A binder for this site on the copper chaperone CopZ from Acidobacteriota has to cover nonpolar methionine, alanine and proline side chains while accommodating the charged groups among them, most of them acidic. The surface is largely helical, and the binder is an antibody Fv. All structures and outcomes here are computed, and none has been measured.

Target: MPLKSLEIVGMSCGHCVKAVTMALQDLPGVDVKDVKVGQALIDADDHVVTTAELTAAIEEAGFTLASVRAA

Starting design: VH: QVQLVQSGAEVKKPGSSVKVSCKASGGTFSTRDIHWVRQAPGQGLEWIGRIYPIRGTANYNQKFKGRATITADKSTSTAYMELSSLRSEDTAVYYCARYPSGLTGGFAYWGQGTLVTVSS VL: QIQLTQSPSSLSASVGDRVTITCSASSSVDYLYWYQQKPGKAPKAWIYYGDSLVSGVPSRFSGSGSGTDYTLTISSLQPEDFATYYCQQGKRGLSTFGGGTKVEIK

This is the structural model for those sequences.
Amino acid sequence: MPLKSLEIVGMSCGHCVKAVTMALQDLPGVDVKDVKVGQALIDADDHVVTTAELTAAIEEAGFTLASVRAA
Amino acid sequence: QVQLVQSGAEVKKPGSSVKVSCKASGGTFSTRDIHWVRQAPGQGLEWIGRIYPIRGTANYNQKFKGRATITADKSTSTAYMELSSLRSEDTAVYYCARYPSGLTGGFAYWGQGTLVTVSS
Amino acid sequence: QIQLTQSPSSLSASVGDRVTITCSASSSVDYLYWYQQKPGKAPKAWIYYGDSLVSGVPSRFSGSGSGTDYTLTISSLQPEDFATYYCQQGKRGLSTFGGGTKVEIK
């Protein structure tokens, strides 16, 4: 599965990493590799997970998805 | 503000099926999981399963494997839990539940509960 | 599937007592929650991520623990705290509840 880097705006502190991790883990077809303030690394197949779903998951966690890049 | 409204109480015979509905209002339906939890009289909480409505993907507690079916209708913002081959031990209050926005707080939103009584 | 074992299953305590209840998981969990439930009502979210109080929960409640062993503590029991407390975990779309701990007046 291709490795992707998610750039996340609005993560300040506290429970940000846990909330983002939970939201991404709940998406079928996403393997979360690492989450830190401002960034998440995931393995995800483009045919299984859409950018719209990634955006919605990050918004559910309370933040904004700024970009998705291949890593 | 999310509200979860469930269908009314039901009385069922052993061997039959029941389908409980859970209509969500307020907030986003399609990208948020809806979970089902039951509680038999005098007993603890028991997680049944959940659905991710945008894909219709459901996951189940292994205990209910083969008997529970959880579905969602995005057009009506309604989730359903169907339990087949009912037995007296399935007598319980059935709840739907959701996490809050920001995912800070566990199941913050609960339906009012649906009593299902299985008796001959 | 992860099993959660709560201890004790019930306890009797007086107003003002310090109460501690535990939740042990069969394997490590990342997201541990506590709920308070009173008879005839749906559970209320109480503690999330093991140690964080839900808004409106009194500061006499605290949560601690990590991995497999978690604790809910009430520093000075009040009349409104007599209830059943459940732990819950969720990971990758699967969830489990503990068996509950009933806190009763003595």
């Amino acid at each position: 599965m291709p490795l992707k880097s998610l750039e996340i705006v609005g993560m300040s502190c506290g429970h940000c990493v846990k909330a983002v991790t939970m939201a991404l883990q709940d998406l079928p077809g996403v393997d979360v590799k690492d989450v830190k303030v401002g960034q998440a690394l995931i393995d995800a197949d483009d045919h299984v997970v859409t950018t719209a779903e990634l955006t919605a998951a990050i918004e559910e966690a309370g933040f904004t998805l700024a970009s998705v890049r291949a890593a | 503000q999310v509200q979860l409204v469930q269908s009314g109480a039901e009385v069922k015979k052993p061997g039959s099926s029941v389908k409980v509905s859970c209509k969500a209002s307020g907030g986003t339906f399609s990208t948020r999981d809806i979970h089902w939890v039951r509680q038999a009289p005098g007993q603890g909480l028991e997680w049944i399963g959940r659905i991710y409505p945008i894909r219709g993907t459901a996951n189940y507690n292994q205990k209910f494997k083969g008997r529970a079916t959880i579905t969602a209708d995005k057009s009506t913002s309604t989730a359903y839990m169907e339990l087949s081959s009912l037995r007296s031990e399935d007598t319980a209050v059935y709840y739907c539940a959701r996490y809050p926005s920001g995912l800070t707080g566990g199941f913050a939103y609960w339906g009012q509960g649906t009593l299902v009584t299985v008796s001959s | 599937q992860i099993q959660l074992t709560q201890s004790p299953s019930s306890l009797s305590a007086s107003v003002g007592d310090r109460v501690t209840i535990t939740c042990s998981a069969s394997s490590s969990v990342d997201y541990l929650y506590w709920y308070q439930q009173k008879p005839g009502k749906a559970p209320k979210a109480w503690i999330y991520y093991g140690d964080s109080l839900v808004s409106g929960v009194p500061s006499r409640f605290s949560g601690s623990g990590s991995g497999t062993d978690y604790t809910l503590t009430i520093s000075s029991l009040q009349p409104e705290d007599f209830a059943t407390y459940y732990c819950q975990q969720g990971k990758r779309g699967l969830s489990t509840f503990g068996g509950g701990t009933k806190v009763e007046i003595k």

Numbering runs sequentially along each chain and follows no antibody convention. Each design is compared with the reference, the best design so far.

## Design 1: VH G102M and L103R

If VH G102M and L103R were made, binding would probably be compromised. In the reference, VH Gly102 forms a backbone-to-backbone hydrogen bond with target Glu60, and VH Leu103 rests against target Ala19, Met22, Ala23 and Glu60. The variant has no reliable pose. Arginine may suit that largely nonpolar patch poorly, but the two effects cannot be separated.

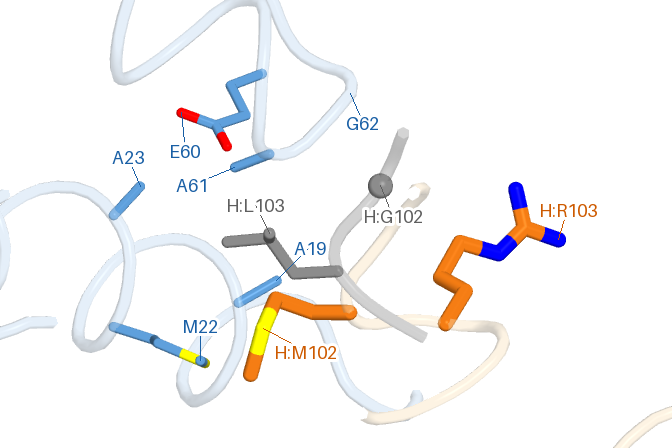
VH G102M and L103R are overlaid on the reference pose near target Ala19, Met22 and Glu60, with old side chains gray, new ones orange and target residues blue. Only one of the repeated predictions is pictured each time, with dashes for its possible hydrogen bonds; a bond that most other predictions lack is treated as absent in the text.

## Design 2: VH R32E and D33P

If VH R32E and D33P are introduced, the predicted verdict is severe impairment. VH Arg32 originally contacts target Glu60, while VH Asp33 sits near the like-charged target Asp26. No dependable pose emerges. Glutamate may be repelled by the acidic surface, or proline may distort CDR-H1.

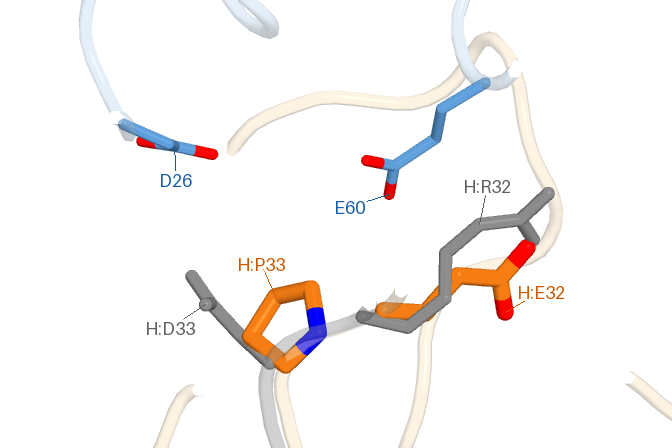
VH R32E and D33P are overlaid on the reference pose beside target Asp26 and Glu60.

## Design 3: VH T57I and VL Y31F

What VH T57I and VL Y31F produce is tighter predicted binding. VH Ile57 meets target Pro28 as threonine does, but with a wholly nonpolar side chain. VL Phe31 gives up tyrosine's hydrogen bonds to the backbone of target Lys18 and Met22, still packs against both, and adds Thr21. Better nonpolar contact may explain the gain, though neither change is tested alone. Both enter the reference.

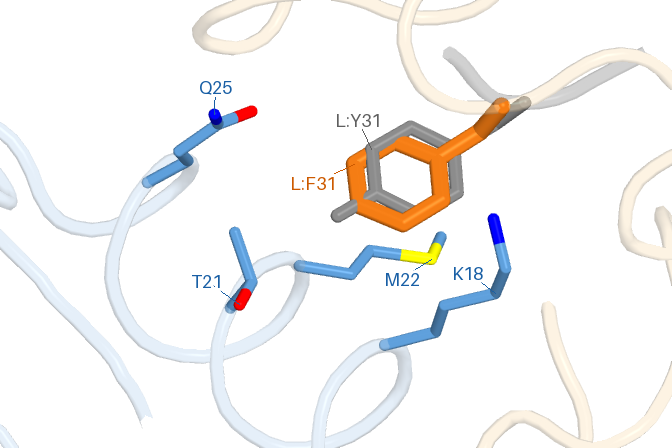
VL Y31F is shown with target Lys18, Thr21, Met22 and Gln25.

## Design 4: VL D30T

VL D30T is predicted to be strongly unfavorable for binding. Aspartate only grazes target Lys18 and Gln25, and threonine grazes Lys18 alone. Elsewhere, VH Tyr52 stops packing against target Glu53, and VH Arg55 trades its hydrogen bond to the target Pro28 backbone for one to Val48. These small differences hardly explain the loss.

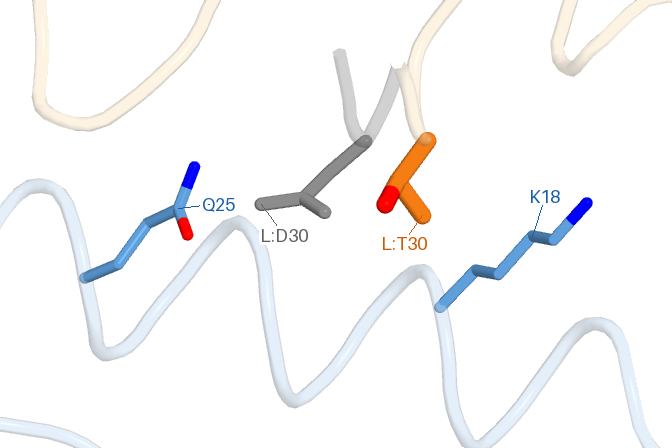
VL D30T is shown with target Lys18 and Gln25.

## Design 5: VL Y49T

For VL Y49T, the expected effect on binding is a large decrease. This CDR-L2 tyrosine lies against target His15 and Lys18, and the variant cannot be placed with confidence. Threonine is probably too short to replace the ring's broad surface.

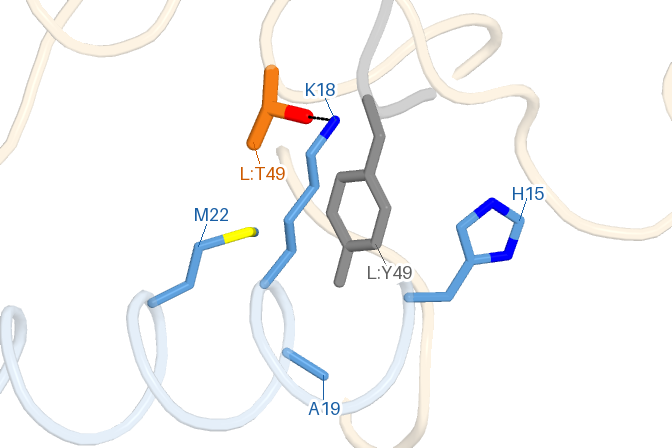
VL Y49T is shown with target His15, Lys18, Ala19 and Met22.

## Design 6: VH L103Q

If VH L103Q were made, binding would be expected to suffer badly. Leucine covers target Ala19, Met22, Ala23, Glu60 and Ala61, whereas glutamine reaches only Ala19 and Phe63. VL Tyr48 also loses contact with target His15. A polar amide seems a poor substitute for hydrocarbon on this patch.

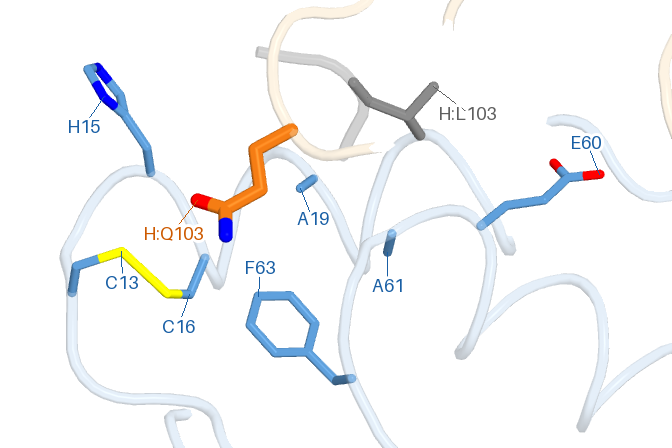
VH L103Q is shown with target Ala19, Glu60, Ala61 and Phe63.

## Design 7: VL D30N

If VL D30N is introduced, the computed verdict is severe impairment. The reference aspartate makes only marginal contact, yet asparagine yields no trustworthy pose. Since both neutral replacements fare badly, even this similarly shaped one, the negative charge may matter, perhaps by attracting target Lys18.

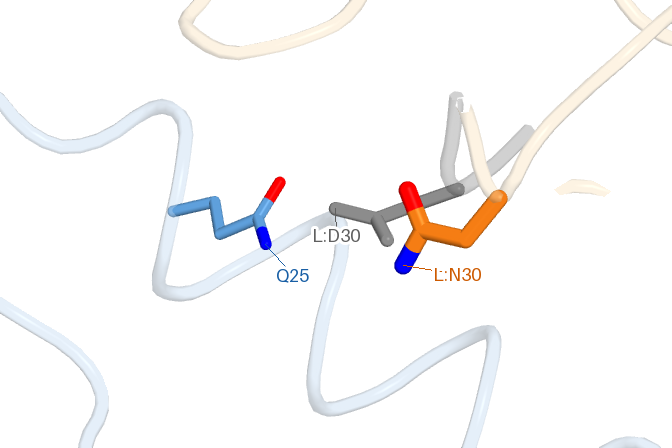
VL D30N is overlaid on the reference pose beside target Gln25.

## Design 8: VL F31Y and Y33V

What VL F31Y and Y33V produce is much weaker predicted binding. The restored VL Tyr31 keeps target Met22 but loses Lys18 and Thr21, and VL Val33 lacks tyrosine's faint contact with that methionine. The pose moves, separating VH Tyr99 and Leu103 from target Met22 and breaking the VH Gly102 backbone bond. The VL Tyr33 ring may support neighboring loops, but its role is not isolated.

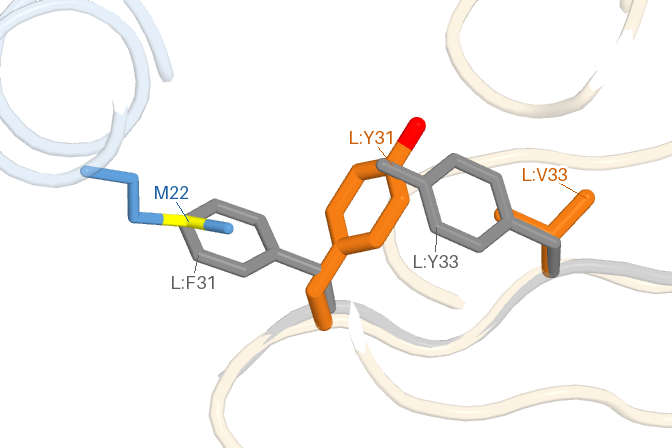
VL F31Y and Y33V are shown near target Met22, with the old binder overlaid on the new pose.

## Design 9: VH R55S and L103Q

VH R55S with L103Q is modelled as strongly unfavorable for binding. In the reference, VH Arg55 forms a salt bridge with target Glu53, hydrogen-bonds to the Pro28 backbone and touches Pro28 and Val48. Serine lacks that charge and reach, and no convincing pose results. Because VH L103Q is already damaging alone, serine's share is unknown.

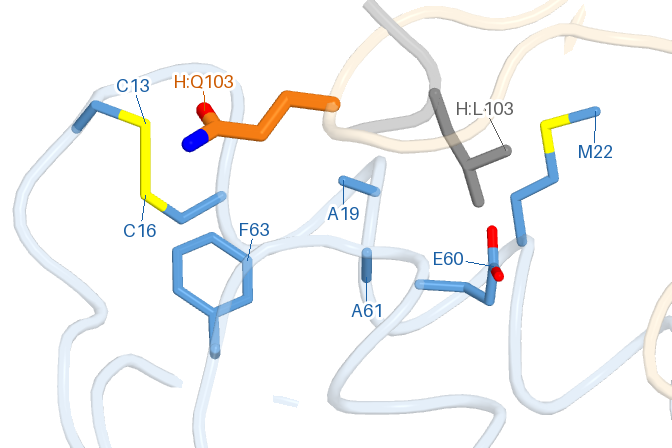
VH L103Q is shown with target Ala19, Met22, Glu60 and Phe63.

## Design 10: VH Y99F

For VH Y99F, the predicted effect on binding is an increase. Tyrosine leans on target Met22, while phenylalanine has no stable target contact. In the shifted pose, VH Arg32 gains a salt bridge to target Glu59 and VH Thr31 reaches target Glu53, although VH Leu103 leaves target Ala19, Met22 and Ala23. Removing the hydroxyl may help indirectly, by letting the loops settle differently. The change joins the reference.

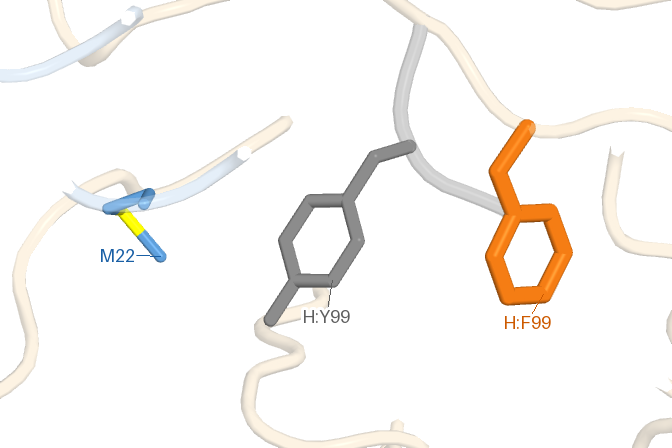
VH Y99F is shown with target Met22.

## Design 11: VH G102K

If VH G102K were made, binding would probably be weakened. Lysine preserves glycine's backbone bond to target Glu60 and adds contact with Ala61 and Gly62. However, VH Ser101 loses its hydrogen bond to the target Glu60 backbone, which suggests that the added side chain disturbs the loop.

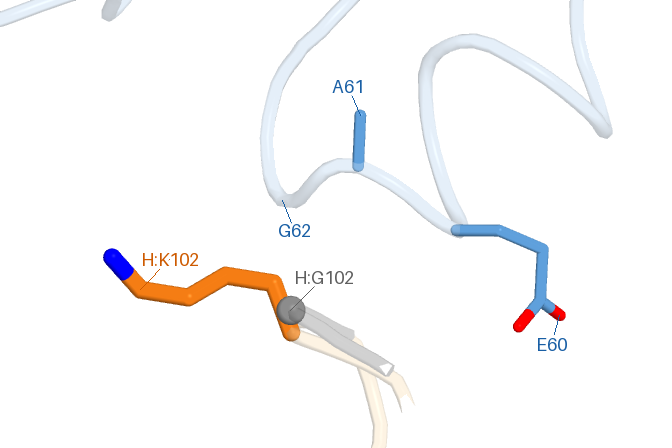
VH G102K is shown with target Glu60, Ala61 and Gly62.

## Design 12: VH G102N

If VH G102N is introduced, the model's verdict is severe impairment. Asparagine touches target Ala61 but forfeits the backbone bond to Glu60. As the pose moves, VH Arg32 loses its salt bridge to target Glu59. Every replacement tried here fares worse, so the loop may need glycine's small size or flexibility.

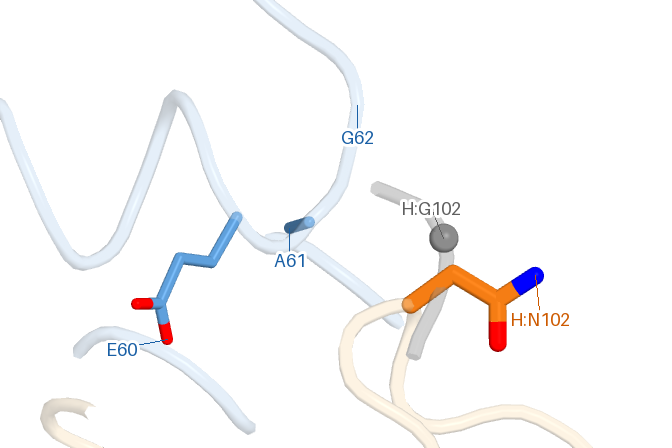
VH G102N is shown with target Glu60, Ala61 and Gly62.

## Design 13: VH R32K and S101F

What VH R32K and S101F produce is far weaker computed binding. Arginine pairs with target Glu59 and Glu60, lysine only with Glu60. Phenylalanine exchanges serine's hydrogen bonds to target Glu60 for contact with Met22, and the altered pose lacks the VH Gly102 backbone bond. Together the changes appear to erode a polar network.

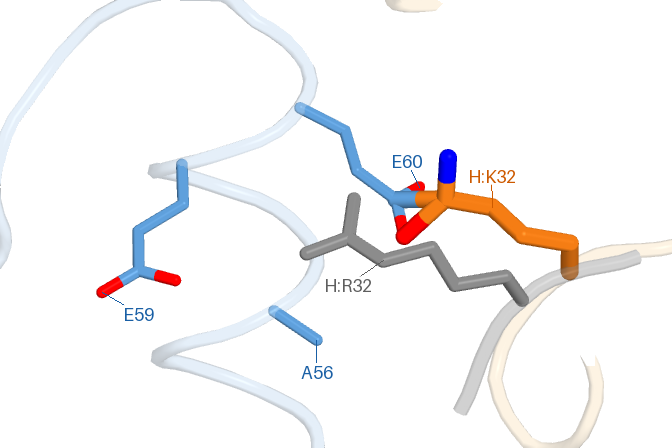
VH R32K is shown with target Ala56, Glu59 and Glu60.

## Design 14: VL G90H

VL G90H is predicted to be favorable for binding. Glycine scarcely reaches target Met22, whereas histidine packs against Met22 and Asp26 and hydrogen-bonds to the latter. The pose adjusts, so that VH Arg50 bonds to the target Asp26 backbone while VH Arg32 releases target Glu59. Histidine plausibly fills a gap where nonpolar and acidic surfaces meet, and it is carried forward.

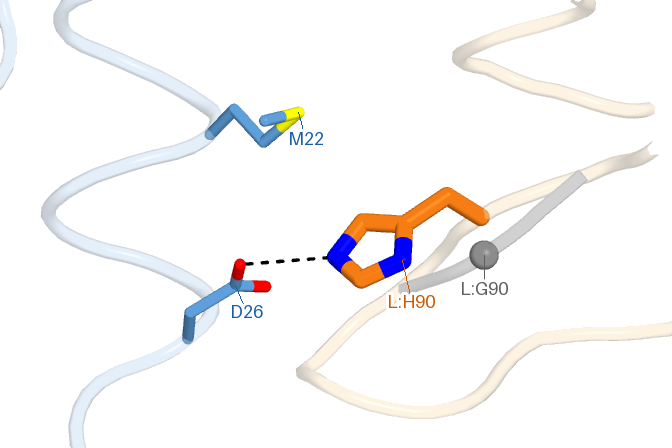
VL G90H is shown near target Met22 and Asp26, with the old binder overlaid on the new pose.

## Design 15: VH I54L and VL R92N

For VH I54L with VL R92N, the expected effect on binding is an increase. Leucine retains isoleucine's contact with target Glu53. VL Asn92 keeps the hydrogen bond from its own backbone to target Gln25 but loses arginine's packing there, and VH Arg32 loses its salt bridge to target Glu60. The contacts do not explain the gain. Both changes are kept.

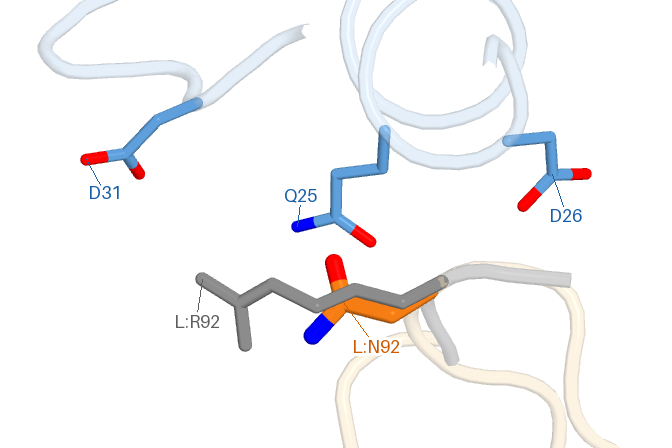
VL R92N is shown with target Gln25, Asp26 and Asp31.

## What this target wants

Design 15 is the best overall, with a confidently modelled interface and far better predicted binding than the start. It carries VH I54L, T57I and Y99F with VL Y31F, G90H and R92N.

Final design: VH: QVQLVQSGAEVKKPGSSVKVSCKASGGTFSTRDIHWVRQAPGQGLEWIGRIYPLRGIANYNQKFKGRATITADKSTSTAYMELSSLRSEDTAVYYCARFPSGLTGGFAYWGQGTLVTVSS VL: QIQLTQSPSSLSASVGDRVTITCSASSSVDFLYWYQQKPGKAPKAWIYYGDSLVSGVPSRFSGSGSGTDYTLTISSLQPEDFATYYCQQHKNGLSTFGGGTKVEIK

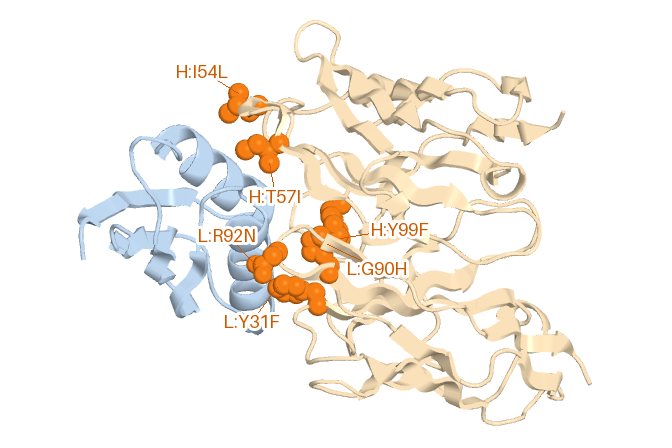
The final complex shows the target in pale blue and the binder in pale orange, with side chains that differ from the start as orange spheres.

The predictions favor a nonpolar center around target Met22, which VH Phe99, VH Leu103 and VL Phe31 all contact in the final model. Beside it they favor a hydrogen-bonding ring, VL His90, facing target Asp26, and an aromatic one, VL Tyr49, against target His15 and Lys18. VH Tyr52 and Arg55 supply polar partners for target Glu53 and join VH Ile57 over target Pro28, though their individual contributions are untested.

The predictions also favor keeping glycine at VH 102, with its backbone bond to target Glu60, and aspartate at VL 30, which finally hydrogen-bonds to target Gln25. They argue against a polar residue at VH 103, added bulk at VH 102, a short side chain at VL 49 and loss of the charge at VL 30.